The starting design is a 67-residue helical minibinder that lies against a pectinesterase inhibitor domain from the poppy subfamily, Papaveroideae. All structures and binding outcomes here are computed, and none has been measured.

Target: MASQNHLSCAFLMMTTILVLSPNVKAIPAIPAIPDMGPMTPFCKFAEYPALCKSIVKVGSGADSGSFAIQSAIQATMLQAKQTMTTINKLIATTQDNAVKGSLQTCSELYDSAISDLGTSLQNLKDKEREDMRINLSAVMTDFDTCTDSFNEVSVDSPIAKVNQLLYQLSTNCLNLASHLKL

Starting design: SVRRRRLLRARVRKQAAEFALRHGAGDLDPLVASFDPEQLEILMTDPVLARRYPAMARAQEEWRRRQ

Modelled complex:
Amino acid sequence: MASQNHLSCAFLMMTTILVLSPNVKAIPAIPAIPDMGPMTPFCKFAEYPALCKSIVKVGSGADSGSFAIQSAIQATMLQAKQTMTTINKLIATTQDNAVKGSLQTCSELYDSAISDLGTSLQNLKDKEREDMRINLSAVMTDFDTCTDSFNEVSVDSPIAKVNQLLYQLSTNCLNLASHLKL
Amino acid sequence: SVRRRRLLRARVRKQAAEFALRHGAGDLDPLVASFDPEQLEILMTDPVLARRYPAMARAQEEWRRRQ
């Protein structure tokens, strides 16, 4: 779980290029090109902060907490919809009944998650932080349950990587929502 | 059926996750009291909840020892 926080190796690669500076020690952790660092402080609350930074830097310049959460929820919803399309195609072509059954369970969970992500956006608009947190927790649980549906029948998941990405995205959404002051 | 059991498990997981969010995992007695025997078995054997919540993992181990 914690290893995902360090998969953003691109930031580390940028810092190694600047070794010709007279004071090399001042460079390693800070890229030469300013990124959208203003959203970085709110991402410190995310369990997967590198993933958080990759999402919210598109929405820089907005009011910090609400815009960051809205952006994170919208990115999660877009990825979930794209993955649900993949799930439905896989259901149509999969011959193994155990894998097909687990995919069908995931399709139902994704439909629920997409609905709850939409409700969480409305909760944010209505300044209902606790309802938003409950809906985001349910979303997070849906992606985790999709993983488990393959584990309980001991088959490999054809969507394991993207489903784990969605779990991490939704976890970050809940973390940010939990630190939002309305 | 398999479908019914999967839906019930998903519901129990969501209820337990909501409880943990609202109340923490310090006192699980109100959550436990809200479940019938099938739901309680699902709660106390669920690997997803145990992985996500260390306090739930400890509660599951204690429940197992008392059976």

The binder's first helix supplies most of the interface, presenting basic side chains to a largely helical, acidic surface. Binder R3 forms a salt bridge with target E108, binder R6 and R9 with target E152, binder R13 with target D148, and binder K14 with target D142. Farther along, the binder's E18, L21 and R22 gather around the target's I134. The fourth helix adds V48, R51 and R52, all of which meet the target's D144. Each new design is made from the best so far, called the template, and is compared with it.

With R6→K/A17→R, the binder may well bind the target far less avidly, according to the prediction. In the template, binder R6 rests against the target's T105, hydrogen bonds to it and to the backbone of G101, and pairs with E152. Binder A17 only grazes target S137 and T141. The variant yields no reliable model of the complex, so its new contacts are unknown. Lysine may fail to reproduce arginine's hydrogen bonds, or the bulky R17 may crowd the interface, but this design cannot separate the two.

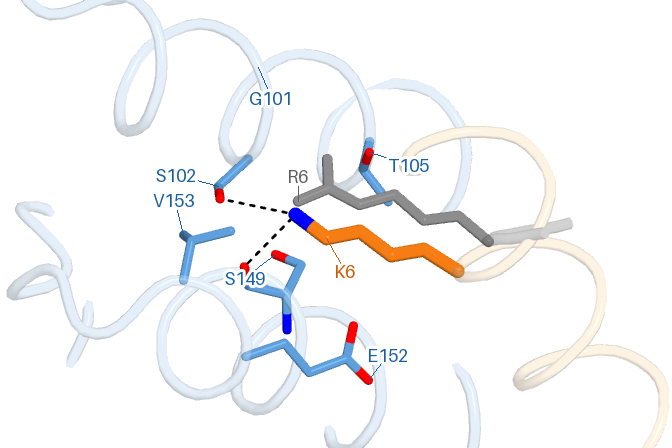
R6→K, with the old side chain in gray, the new one in orange, and target residues including G101, T105 and E152 in blue. Each close-up shows one of several predicted models, with close polar atoms joined by dashes; the text goes by what most predictions agree on, which may be fewer bonds.

In the event of R6→E/K14→H, predicted affinity for the target will probably fall steeply. Again no dependable binding geometry emerges. Glutamate at binder position 6 would bring a negative charge toward the target's E152. Binder K14 normally pairs with the target's D142, hydrogen bonds to S112 and lies against A138 and T141, and a shorter, mostly neutral histidine is unlikely to do all of this. Either replacement could account for the loss.

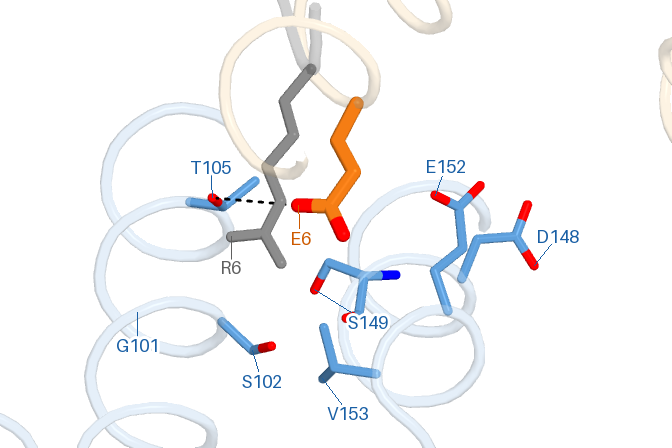
R6→E, shown with target residues including T105, D148 and E152.

The R22→Q variant is expected to show much weaker binding than the template. Binder R22, on the first helix, simply leans on the target's I134, while the glutamine variant cannot be placed on the target with confidence. So modest a contact does not explain so large an effect, although losing a positive charge near an acidic surface may contribute.

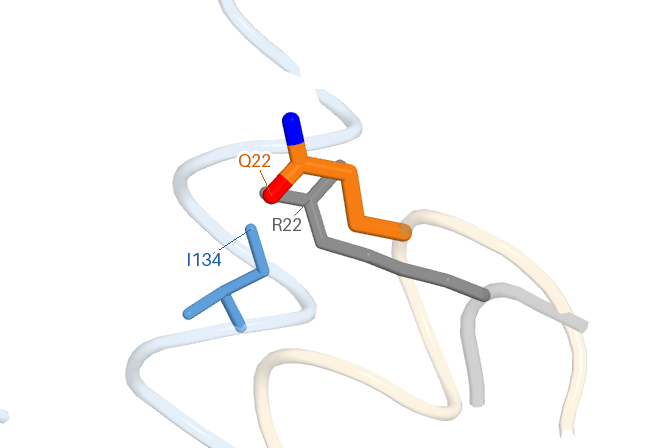
R22→Q, shown with target I134.

When binding is examined for R52→G, the computed result is a large loss relative to the template. From the fourth helix, binder R52 reaches across the target's M140, hydrogen bonds to T141 and forms a salt bridge with D144. Glycine has no side chain to make these contacts and also tends to destabilize helices. Both effects plausibly contribute, and the variant has no convincing bound arrangement.

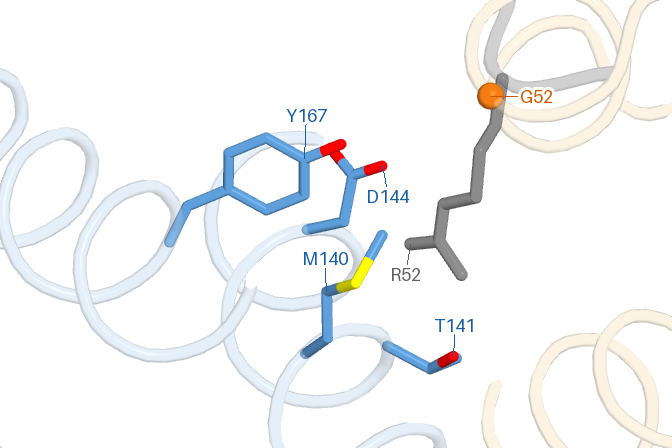
R52→G laid onto the earlier design's pose, with target M140, T141, D144 and Y167.

Assuming the binder acquires L21→Q, the modelled complex will be less stable. Binder L21, on the first helix, sits against the target's R133 and I134. Glutamine keeps those contacts, hydrogen bonds to R133 and also reaches S137. Elsewhere, binder R6 trades its hydrogen bond to target T105 for one to S102, and binder R13 settles against target T141. Binder K14 leaves that threonine and gains a salt bridge with target D116.

The added polar contacts evidently do not pay for the change. A likely reason is that leucine covers a nonpolar patch well, whereas an amide must give up favorable interactions with water to sit there.

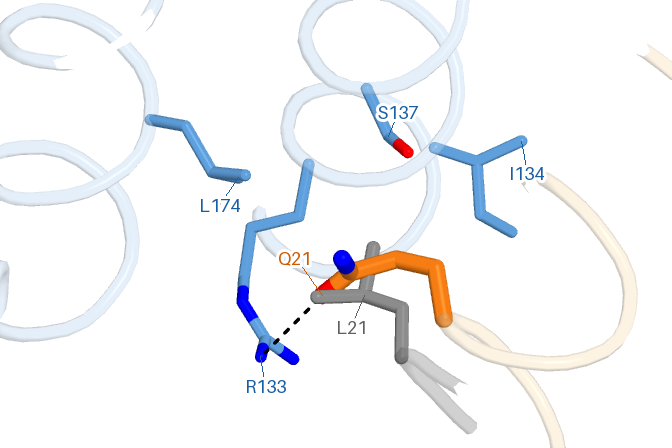
L21→Q, shown with target R133, I134, S137 and L174.

With R6→K alone, the binder is predicted to hold the target far less avidly. No trustworthy complex is obtained, so this replacement is enough to produce the kind of loss seen with R6→K/A17→R, and the effect of R17 remains unknown. Keeping the positive charge is clearly insufficient. Lysine's single amino group probably cannot link the target's G101, T105 and E152 as arginine's broad guanidinium group does.

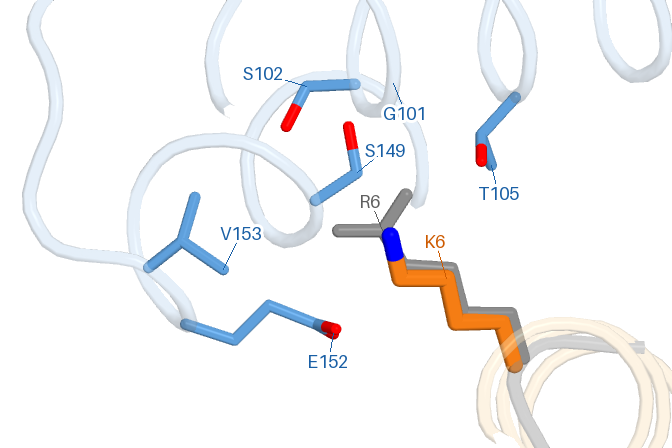
R6→K laid onto the earlier design's pose, with target residues including G101, T105 and E152.

In the event of R13→Q, computed affinity will probably decrease sharply. Binder R13, in the middle of the first helix's contact face, hydrogen bonds to the target's T145 and both lies against and pairs with D148. Glutamine can form hydrogen bonds but is shorter and uncharged, and its variant finds no well-defined place on the target. The salt bridge therefore appears to be an important anchor.

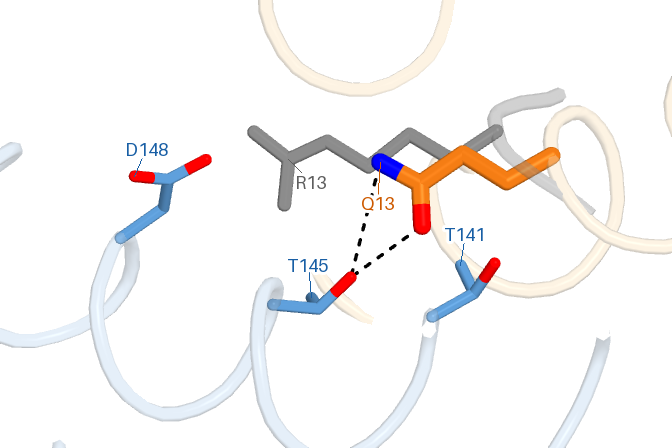
R13→Q, shown with target T141, T145 and D148.

The R6→L variant will presumably show stronger binding than the template, as modelled. Leucine gives up arginine's hydrogen bonds and salt bridge, and nestles against the target's D148, S149 and E152. Its neighbors adjust: binder L7 meets target L109, binder A10 meets target T145, and binder R9 pairs with target D148. Meanwhile binder R13 no longer lies closely against D148, and binder V48 draws away from target D144 and D148.

Position 6 thus needs no charge. Leucine favors helices and can cover the carbon-rich parts of polar side chains, which may let the helix seat better, while lysine seems to offer neither this fit nor arginine's hydrogen bonding. The design with L6 becomes the template.

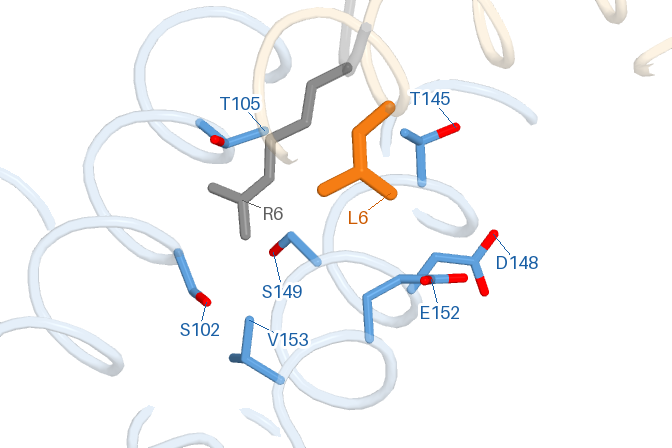
R6→L, shown with target residues including D148, S149 and E152.

For L6→K/E18→D, the calculation of binding returns a heavy loss relative to the template. Binder L6 had been lodged against the target's D148, S149 and E152, and binder E18 against the target's I134, but the variant's position is too uncertain to assign contacts. The earlier result with K6 makes lysine the natural suspect. Aspartate is shorter than glutamate and less suited to a helix, however, so it may share the responsibility.

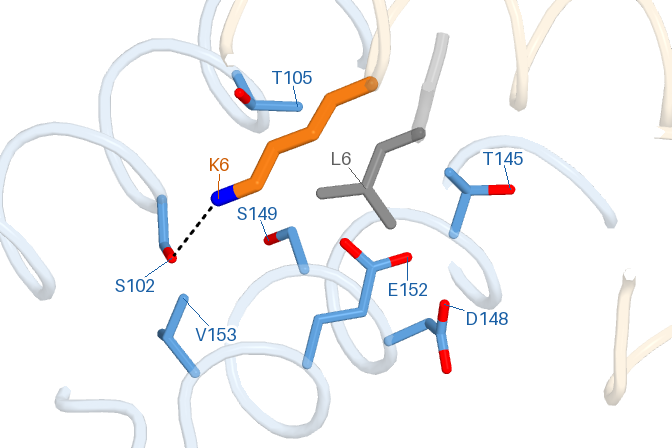
L6→K, shown with target residues including D148, S149 and E152.

Assuming the binder acquires A10→R, the complex is predicted to be more stable. Binder A10, one helical turn beyond L6, touches only the target's T145. Arginine stretches along the target's L109 and T145, hydrogen bonds to S112 and forms a salt bridge with D142. It seems to fill space that alanine left empty while delivering a charge to an acidic partner.

Nearby, binder R3 gains a hydrogen bond to target T105, and binder L6 shifts from target E152 toward T145. Binder L7 loses its contact with target L109, and binder R9 its pairing with target D148. R10 is carried forward alongside L6.

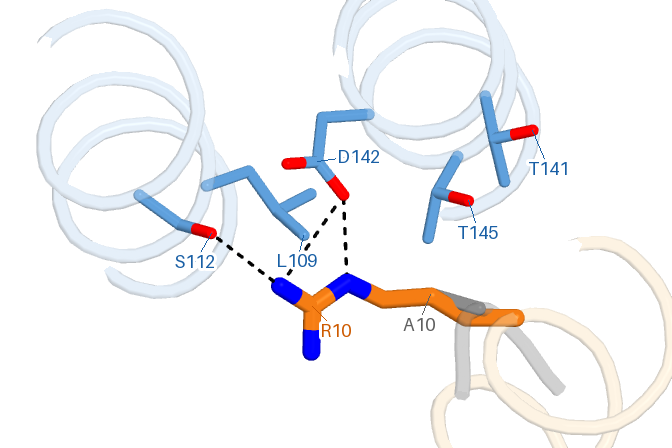
A10→R, shown with target L109, S112, T141, D142 and T145.

With V2→I/Q15→R, the binder may well bind much as before, judging by the model. Near the start of the first helix, binder V2 only brushes the target's E152 and V153, whereas the larger isoleucine rests firmly on both. Binder position 15 makes no lasting contact as either glutamine or arginine, and binder R9 regains its salt bridge to target D148. The added contacts bring no clear net benefit, and the template is unchanged.

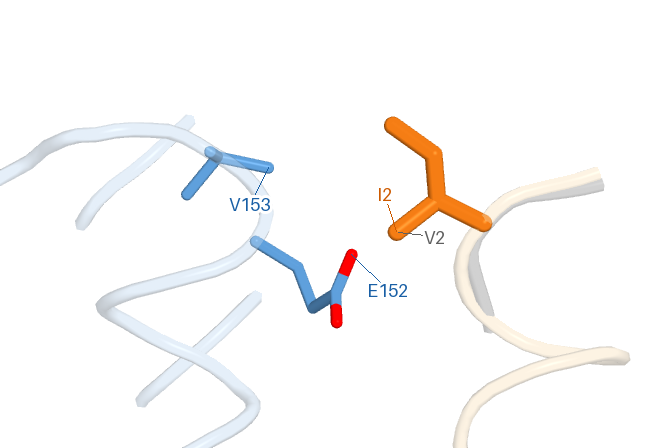
V2→I, shown with target E152 and V153.

In the event of V2→I/A20→I, affinity is expected to increase. Binder I2 again settles onto the target's E152 and V153, while binder position 20 has no persistent contact with the target before or after. Since I2 brought no gain when paired with R15, the contacts do not readily explain this result. I20 might help indirectly by firming up the binder's own fold, but neither replacement is tested alone here. Both enter the template.

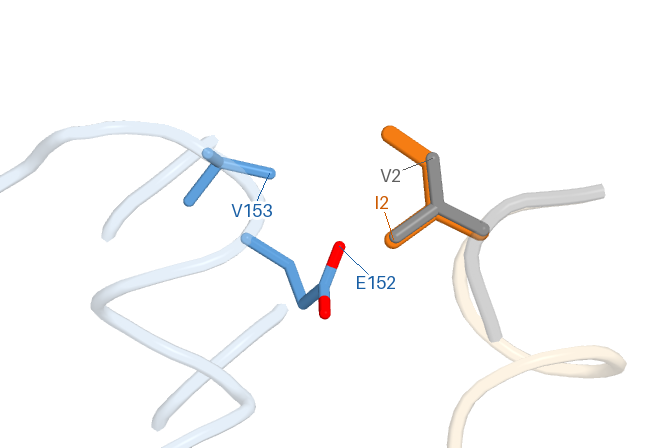
V2→I, shown with target E152 and V153.

The E18→Q variant will presumably show predicted binding on par with the template. Glutamate and glutamine at this first-helix position both rest on the target's I134. They are nearly the same shape, which suggests that the contact depends on the side chain's length more than on its charge. The template keeps E18.

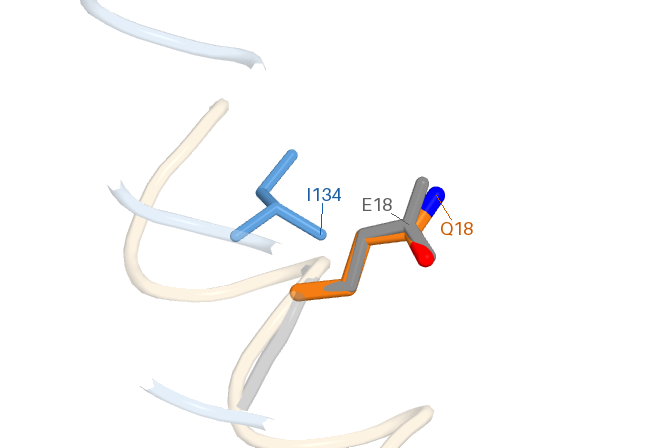
E18→Q, shown with target I134.

When binding is computed for I2→A, the result is approximate parity with the template. Alanine gives up binder I2's contacts with the target's E152 and V153 at no apparent cost, so this edge of the interface seems to contribute little. That points toward I20 as the source of the earlier gain, although its mechanism remains unclear. I2 stays in the template.

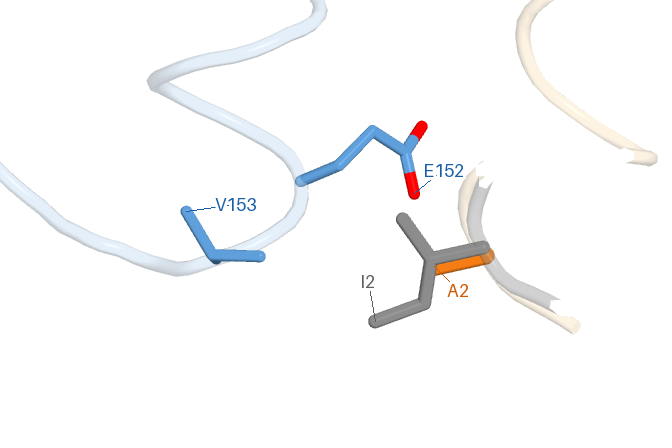
I2→A, shown with target E152 and V153.

Assuming the binder acquires Y53→H, the modelled complex will be about as stable as before. Binder Y53 lies in a loop and just skims the target's S137, and histidine makes no sustained contact at all. The adjacent binder R52 gains hydrogen bonds to target S137 and T141 but loses the salt bridge it makes with target E47 in the template. These changes may roughly cancel, and Y53 is retained.

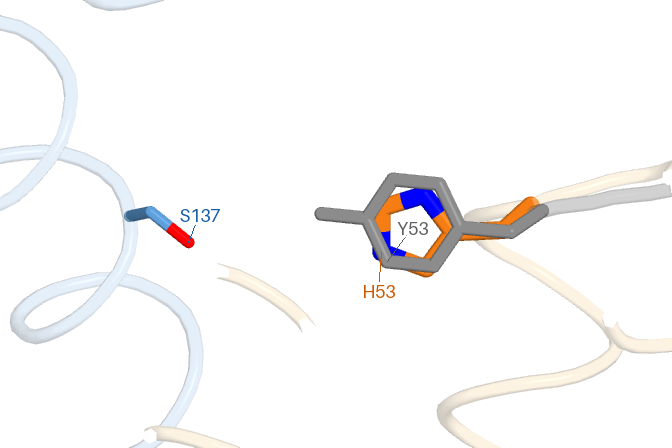
Y53→H, shown with target S137.

The best design overall therefore carries V2→I/R6→L/A10→R/A20→I. Its interface is modelled with confidence, and it is predicted to bind far more strongly than the starting design.

Final design: SIRRRLLLRRRVRKQAAEFILRHGAGDLDPLVASFDPEQLEILMTDPVLARRYPAMARAQEEWRRRQ

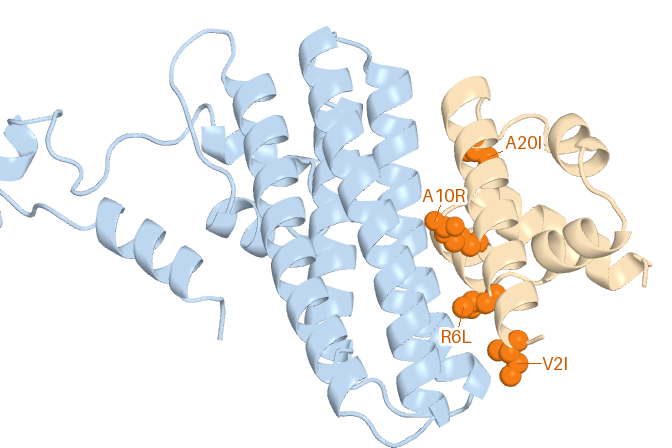
The whole final complex, with the target in pale blue, the binder in pale orange, and side chains that differ from the start as orange spheres.

For this target, the predictions favor a helix whose long basic side chains meet specific acidic partners. Binder R10 and K14 converge on target D142, and binder R13 pairs with target D148. Binder R3 engages target E108, and binder R5 and R9 engage target E152, though these are not varied. Arginine is also favored at binder position 22, which in the final model covers target I134 and pairs with D131, and at position 52, which covers target M140 and pairs with E47.

Among these charges, the predictions favor nonpolar contacts: binder L6 against target T145, D148 and S149, and binder L21 against target R133 and I134. Isoleucine at binder position 20 appears worth keeping despite its lack of target contact, while positions 2, 18 and 53 tolerate alanine, glutamine and histidine, respectively. The changes to avoid, on the computed evidence, are lysine at position 6, glutamine at 13, 21 or 22, and glycine at 52. Acidic side chains aimed at the target's own acidic residues also look unpromising, although that evidence comes from a paired replacement.